Researcher: The target is a YbaB/EbfC family DNA-binding protein from Rhodococcus: MNSGHQMDLVVERATGMANHLEDALHNLTRARARVTHESGLVSVEVDENGGMSGLWITESIAHVDSRELAAMITATAARAAQMVADRRERILASLQAAFTD

The starting binder is a nanobody: QVQLQESGGGLVQAGGSLRLSCTTSGFTSSKYVISWFRQAPGEEREFVGAIIWSNGRTDYADSVKGRFTISRDNAKNTFYLQMNSLKTEDTAVYYCAKPKENYIVTLPEYDGYWGQGTQVTVSS

Structure prediction before any mutation:
């Protein structure tokens, strides 16, 4: 095996690693989540950092107790933040696996 | 045990329509969500839409809203994804899924239940 062939193998490996990094960065910056409560009455959207970017409440909540509504919003927001955090962890674990081979 | 199986995939021209089916079994609760996701080669699974069984409320990804409709057959354990005005970017493997929780969620839950997928290819 000549040095040109050895260099080609190194370049190919480095290119593969760069592609994995680009994919992970792309997915991390697009990791927003929307979650709708099981009642269908409340939806929350969070951005890739877990910050709330949207809240939707249906007109059908006219007779819902305010404490119950607050609990729905809180539970839904917590679930949305958890989903973004879980996705971030999965993407980072996949990236780590690609670079530790 | 909970099982989901997609069917109805195939080749269709852009602007065409296709209906996918999700046959379900093993559900022990009357309170659940069925979601559709899709995955193009080299991409992660992307939320398409979902339906809450108990009240029929739906949600859709912005990219398919107005073109795709989720419905269910009350007489069967079957859910449908009606896809109209198809575009080449809709080409993907389509999955139905049941989250372990009863919320509609737009990110895939890896500990939920998934079907095996059905291929949809939209040609120009």
């Amino acid at each position: 095996m000549n040095s040109g062939h050895q260099m080609d193998l190194v370049v190919e490996r480095a290119t593969g690693m760069a592609n994995h990094l680009e994919d992970a960065l792309h997915n991390l910056t697009r990791a927003r989540a929307r979650v709708t409560h099981e009642s269908g009455l409340v939806s929350v959207e969070v951005d890739e950092n877990g910050g709330m970017s949207g809240l939707w409440i249906t007109e059908s909540i006219a007779h819902v107790d305010s404490r119950e509504l607050a609990a729905m919003i809180t539970a839904t927001a917590a679930r949305a933040a958890q989903m973004v955090a879980d996705r971030r962890e999965r993407i980072l674990a996949s990236l780590q696996a690609a670079f530790t081979d | 045990q909970v099982q989901l199986q997609e069917s109805g995939g195939g080749l269709v021209q852009a602007g065409g329509s296709l209906r996918l089916s999700c046959t379900t079994s093993g559900f022990t609760s009357s309170k659940y969500v069925i979601s559709w996701f899709r995955q193009a080669p080299g991409e992660e699974r992307e939320f398409v839409g979902a339906i809450i069984w108990s009240n029929g409320r739906t949600d859709y990804a912005d990219s398919v809203k107005g073109r795709f409709t989720i419905s269910r057959d009350n007489a069967k354990n079957t859910f449908y994804l009606q896809m109209n005005s198809l575009k080449t970017e809709d080409t993907a493997v389509y999955y139905c899924a049941k989250p372990k929780e009863n919320y509609i969620v737009t990110l895939p839950e890896y500990d939920g239940y998934w079907g095996q997928g059905t291929q949809v290819t939209v040609s120009s």

Where do they meet?

Modeller: The binder's CDR3 loop pairs backbone to backbone with a target strand at Arg34 and Thr36, and rests against a target helix bearing Arg79, Met83, Arg87 and Arg90. CDR2 meets the target's loop around Ser39 and Gly40. All structures and changes in binding here come from computation, not measurement. Numbering is sequential along each chain, not an antibody scheme.

Researcher: What happens when the binder takes arginine in place of Ser54, histidine in place of Arg57, arginine in place of Asn102 and glutamate in place of Tyr103?

Modeller: Predicted affinity rises, making this the running best. Arg102 turns a hydrogen bond with target Glu38 into a salt bridge, while Glu103 trades some of tyrosine's packing for a salt bridge with target Arg79. His57 keeps target Gly40 but loses target Ser60, and position 54 makes no lasting contact. Charge pairing plausibly helps, though no swap is isolated.

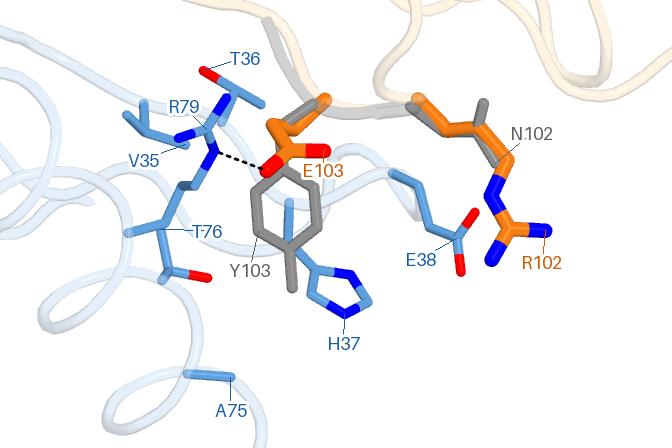
Glutamate in place of Tyr103 and arginine in place of Asn102, with old side chains gray, new ones orange and target residues, including Glu38 and Arg79, blue. Here and below, any dashes link polar atoms that lie close in one sampled model; the description keeps to bonds found in a majority of the models.

Researcher: From there, what about valine in place of Ile52, tyrosine in place of Arg102, isoleucine in place of Val105 and phenylalanine in place of Leu107?

Modeller: That comes out far behind in the prediction, with no reliable placement on the target. Ile52 and Arg102 both lie against target Glu38 in the running best, and tyrosine cannot keep the salt bridge. Larger side chains at 105 and 107 may also crowd target Met83.

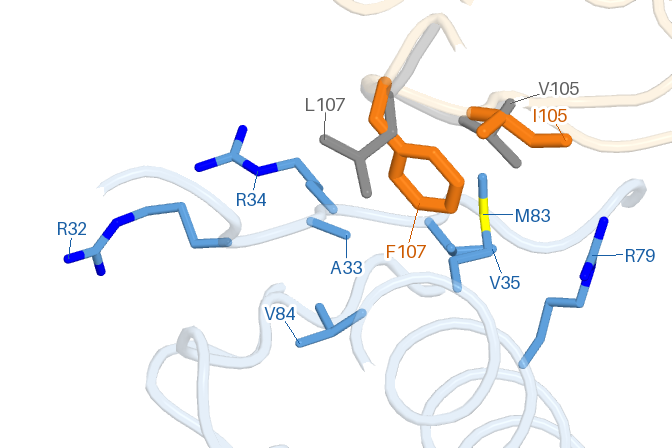
Phenylalanine in place of Leu107 and isoleucine in place of Val105, overlaid on the earlier pose near target Ala33, Val35 and Met83.

Researcher: And methionine in place of the binder's Ile34, isoleucine in place of Asn55 and tyrosine in place of Asp111?

Modeller: This step is expected to enhance affinity, and it becomes the running best. Position 55 gives up a hydrogen bond to target Ser39's backbone and only grazes that loop, while the other two stay off the target. Binder Tyr110 gains contact with target Met83, but other contacts lapse, so the interface offers no clear explanation.

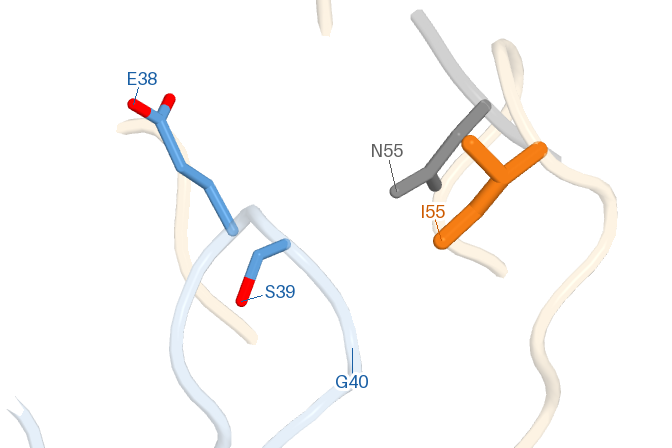
Isoleucine in place of Asn55 beside target Glu38, Ser39 and Gly40.

Researcher: What of leucine in place of Ser29, alanine in place of Pro99, alanine in place of Tyr110 and aspartate in place of Gly112?

Modeller: They are predicted to stabilize the complex, and all carry forward. Only position 110 touches the target, and alanine there sheds a hydrogen bond to target Asp86 and most contact with target Met83. Meanwhile binder Ile55, Val105 and Leu107 settle against target Ser39, Val35 and Arg87, respectively. Perhaps the loops seat more closely.

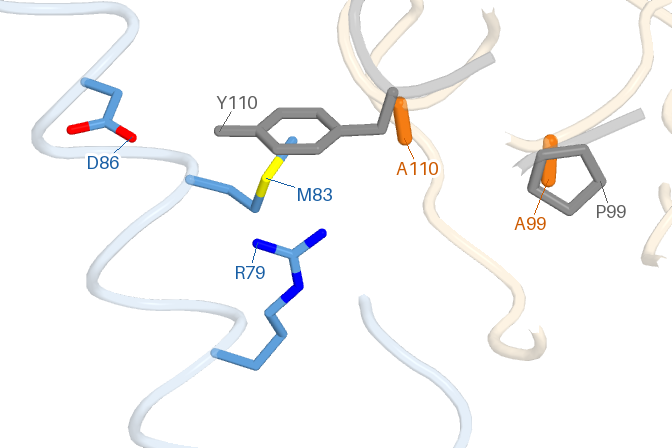
Alanine in place of both Tyr110 and Pro99, with target Arg79, Met83 and Asp86.

Researcher: How about threonine in place of Arg54, serine in place of Ile55 and aspartate in place of Glu103?

Modeller: Predicted affinity is essentially unchanged, so the running best stays. Asp103 keeps the salt bridge with target Arg79, suggesting that either acid serves. The smaller CDR2 side chains lose touch with target Glu38 and Ser39 at no evident net cost.

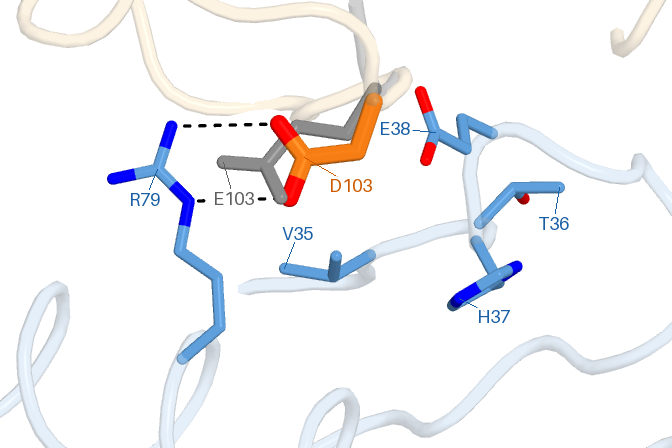
Aspartate in place of Glu103 near target Val35, His37 and Arg79.

Researcher: Next, phenylalanine in place of His57, asparagine in place of Arg102 and arginine in place of Glu103?

Modeller: Predicted affinity falls sharply. The binder docks differently: position 57 leaves target Gly40 for the helix around target Arg87, and 102 and 103 move toward target His26 and Asn27. In the former pose, Arg103 would face target Arg79, a likely repulsion, and even here it lies near the positive target Arg30.

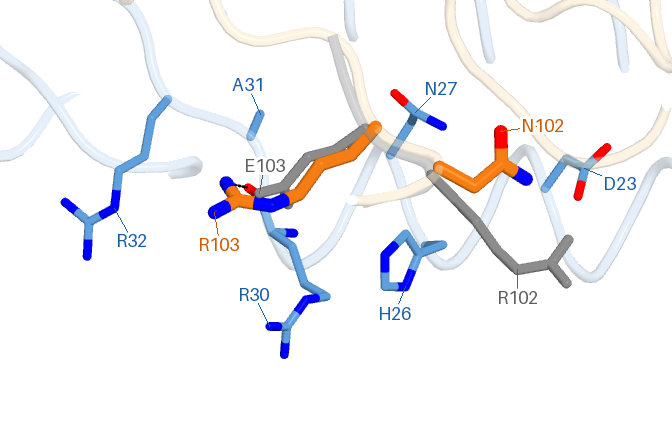
Arginine in place of Glu103 and asparagine in place of Arg102 near target Asp23, His26, Asn27 and Arg30, with the old binder overlaid on the new pose.

Researcher: What follows from leucine in place of both Arg54 and Ile104, asparagine in place of Leu107 and isoleucine in place of Glu109?

Modeller: The swaps are predicted to weaken binding greatly, and no dependable pose emerges. In the running best, Leu107 nestles among target Ala33, Met83 and Arg87, while Glu109 pairs with target Arg87 and Arg90. Making the first polar and the second uncharged probably undermines both. Leucine also reshapes the side chain facing target Thr36.

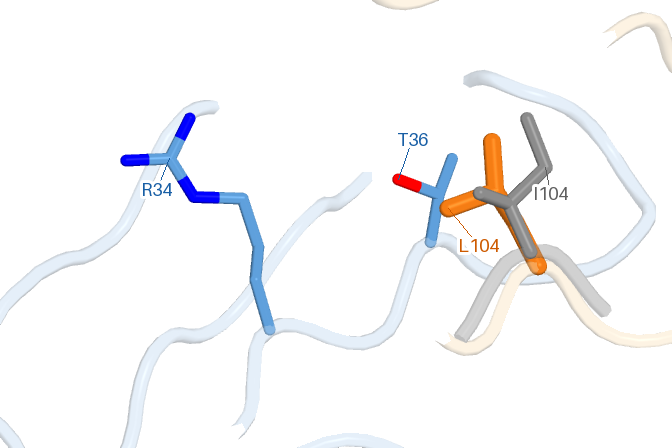
Leucine in place of Ile104, overlaid on the earlier pose beside target Arg34 and Thr36.

Researcher: And asparagine in place of Ile55, isoleucine in place of Glu103 and threonine in place of Ile104?

Modeller: This is expected to reduce affinity substantially. Ile103 still touches target Arg79 but cannot pair with its charge. Thr104 retains the backbone hydrogen bond to target Thr36 without isoleucine's packing. Asn55 hydrogen bonds to the target loop and binder Glu101 picks up target Arg79, apparently without compensating.

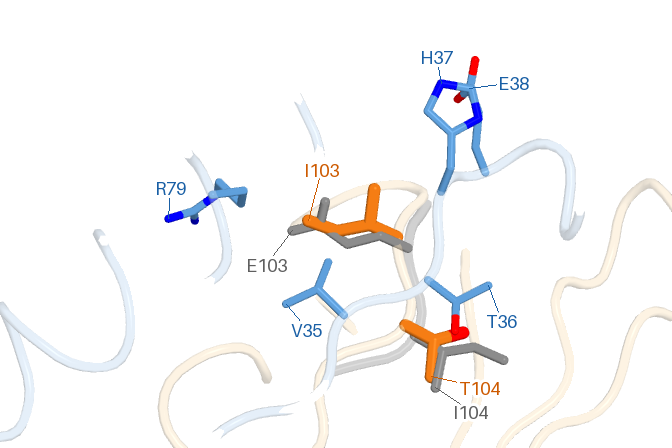
Isoleucine in place of Glu103 and threonine in place of Ile104, with target Val35, Thr36 and Arg79.

Researcher: What about leucine in place of Arg54, glutamate in place of Asp59, alanine in place of Val105 and isoleucine in place of Leu107?

Modeller: The prediction puts it far behind. Ala105 no longer reaches target Val35, Ile107 loses target Arg87, and binder Asp62 loses its salt bridge with target Arg34. Glu59 keeps the hydrogen bond to target Thr36, but Ile104 stops packing there, and Leu54 sits clear. Thinner hydrophobic contact along CDR3 is a plausible cause.

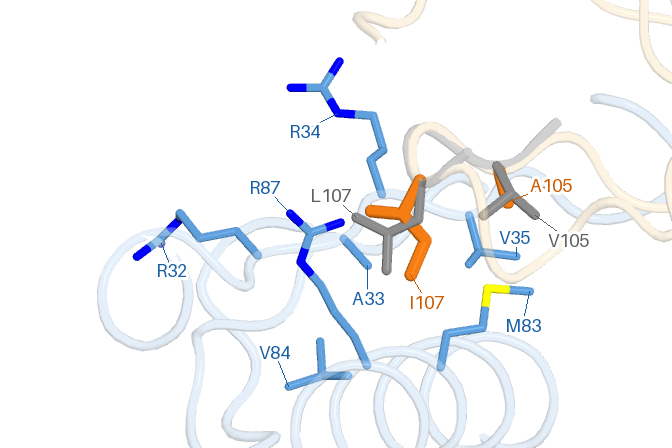
Isoleucine in place of Leu107 and alanine in place of Val105 near target Ala33, Val35, Met83 and Arg87.

Researcher: Suppose CDR3 has proline in place of Glu103, tyrosine in place of Ile104, leucine in place of Thr106 and glycine in place of Pro108?

Modeller: That is predicted to destabilize the complex severely, leaving the binder's position uncertain. Ile104 and Thr106 normally hydrogen bond to the backbone of target Thr36 and Arg34. Adding one proline and removing another could distort this stretch, which also loses its acid and its hydroxyl.

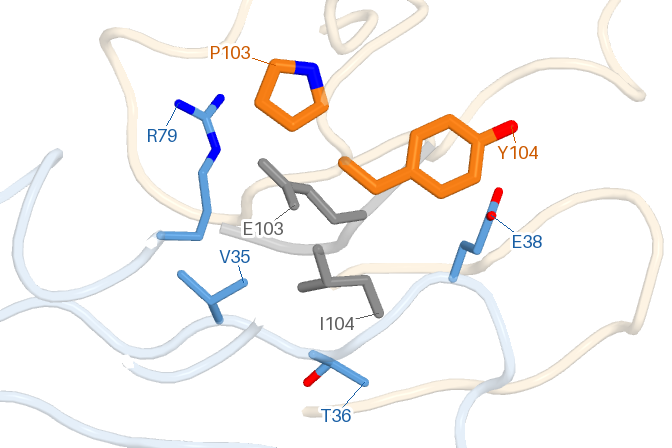
Proline in place of Glu103 and tyrosine in place of Ile104, overlaid on the earlier pose near target Thr36 and Arg79.

Researcher: And histidine in place of Asp59, asparagine in place of Ile104, aspartate in place of Thr106 and valine in place of Glu109?

Modeller: Predicted affinity falls steeply. Without a trustworthy pose, only the old contacts offer clues. The first three residues hold the target strand at Thr36 and Arg34, and Glu109 holds two of its helix arginines, so both grips may suffer together.

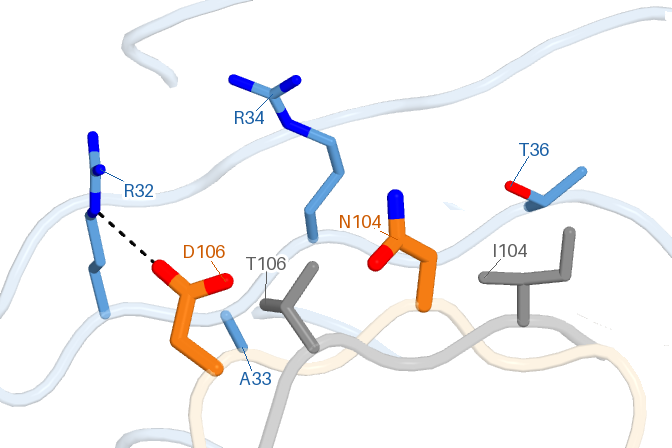
Asparagine in place of Ile104 and aspartate in place of Thr106, with target Arg34 and Thr36.

Researcher: How do leucine in place of Ile55, phenylalanine in place of His57, tyrosine in place of Glu103 and aspartate in place of Glu109 fare?

Modeller: They are expected to reduce affinity greatly. The binder shifts, with Leu55 and Phe57 leaving the target loop for its helices. Tyr103 lies by target His26, Asn27 and Arg30, and Asp109 has no partner. Losing the acid at 103, or adding bulk against target Gly40, may disfavor the former arrangement.

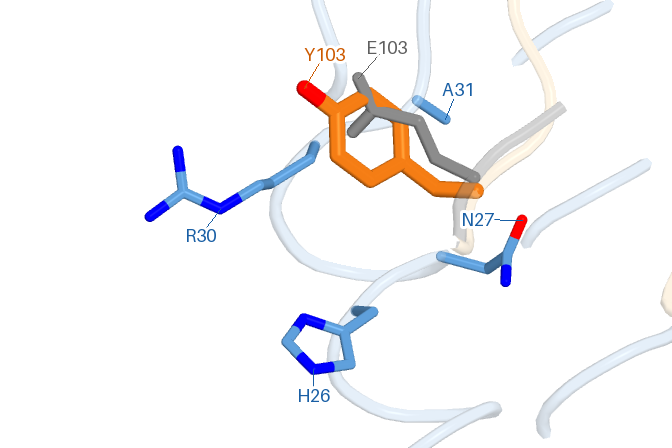
Tyrosine in place of Glu103 near target His26, Asn27 and Arg30, with the old binder overlaid on the new pose.

Researcher: What of aspartate in place of Glu101, tryptophan in place of Glu103, glutamine in place of Ile104 and isoleucine in place of Leu107?

Modeller: This step comes out behind in the prediction. Trp103 spreads onto target Ala75 and Thr76 but gives up the salt bridge with target Arg79, which Asp101 takes over. Gln104 and Ile107 keep their predecessors' partners, while CDR2 loses its contact with target Gly40 and hydrogen bond to target Thr36. These mixed changes single out no cause.

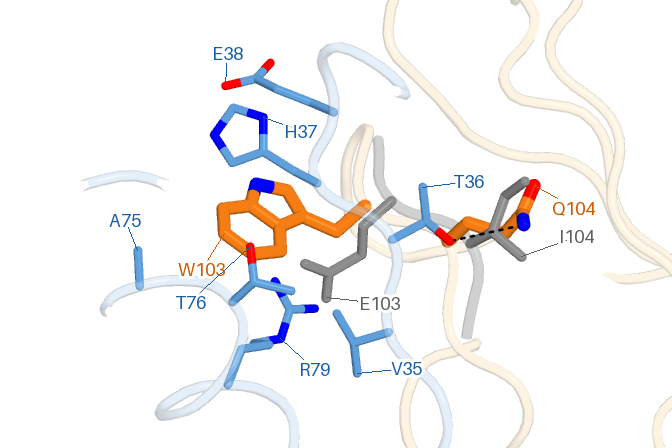
Tryptophan in place of Glu103 and glutamine in place of Ile104 near target Thr36, Ala75, Thr76 and Arg79.

Researcher: And phenylalanine in place of His57, proline in place of Ala99 and asparagine in place of Arg102?

Modeller: Binding is predicted to weaken markedly, with no convincing docked arrangement. Glu103 is intact, so that acid alone seems insufficient. The swaps alter the residues against target Gly40 and Glu38, and proline might constrain CDR3, but their effects cannot be separated.

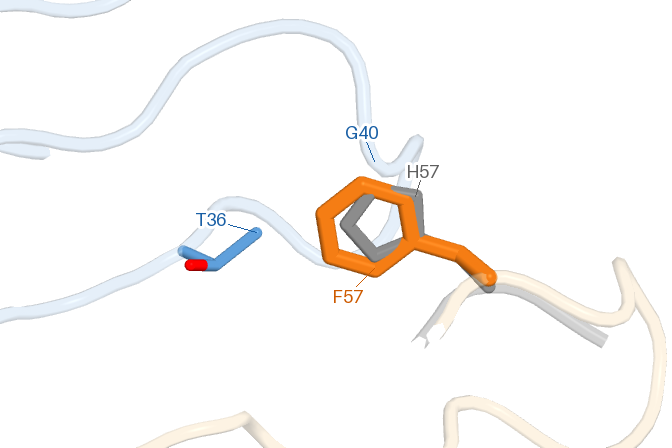
Phenylalanine in place of His57, overlaid on the earlier pose beside target Thr36 and Gly40.

Researcher: What about methionine in place of Ile52, serine in place of Glu103 and tryptophan in place of Glu109?

Modeller: Predicted affinity falls. Met52 extends its contact from target Glu38 to target Thr36 and Gly40, and Trp109 lies across target Met83, Arg87 and Arg90. However, both replaced glutamates' salt bridges vanish, as does Ile104's packing. The added surface seems not to repay that, even with binder Glu101 bridging to target Arg79.

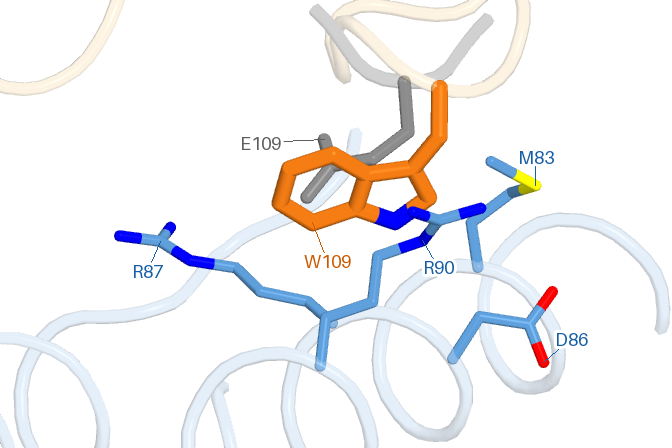
Tryptophan in place of Glu109 beside target Met83, Asp86, Arg87 and Arg90.

Researcher: And threonine in place of Ile55, lysine in place of Arg102, asparagine in place of Ile104 and isoleucine in place of Glu109?

Modeller: These are predicted to destabilize the complex considerably. Lys102 still meets target Glu38, but Thr55 only brushes the loop. Asn104 keeps just the backbone bond to target Thr36, and Ile109 touches target Asp86 and Arg90 without salt bridges. Lost packing and charge pairing probably both contribute.

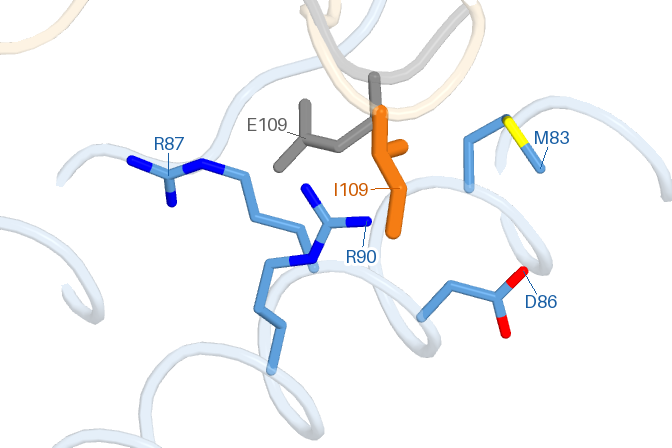
Isoleucine in place of Glu109 beside target Met83, Asp86, Arg87 and Arg90.

Researcher: Which design is best overall?

Modeller: The one from the fourth step, which also carries the swaps of the first and third. It comes out far ahead of the start in the prediction, with a confidently modelled interface: QVQLQESGGGLVQAGGSLRLSCTTSGFTLSKYVMSWFRQAPGEEREFVGAIIWRIGHTDYADSVKGRFTISRDNAKNTFYLQMNSLKTEDTAVYYCAKAKEREIVTLPEAYDYWGQGTQVTVSS

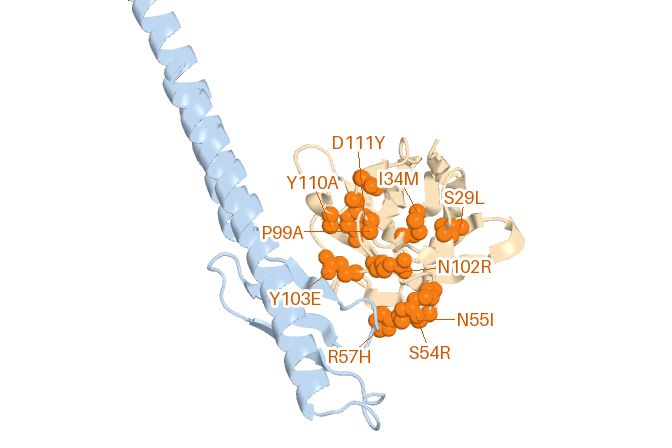
The final complex, with the target pale blue, the binder pale orange and side chains that differ from the start as orange spheres.

Researcher: So what does this target want from a binder?

Modeller: The predictions favor a CDR3 that pairs with the target strand through Ile104 and Thr106, with Val105 and Leu107 covering the target's hydrophobic Ala33, Val35 and Met83. Around that core they favor complementary charges: glutamate or aspartate at 103 for target Arg79, glutamate at 109 for target Arg87 and Arg90, and arginine at 102 beside target Glu38. In CDR2, His57 and Asp59 support the interface, while 54 and 55 appear more tolerant.

Because swaps always come in groups, each preference is an inference. Still, the predictions argue against removing those acids, replacing Ile104, reshaping the side chains at 105 and 107, or putting phenylalanine at 57.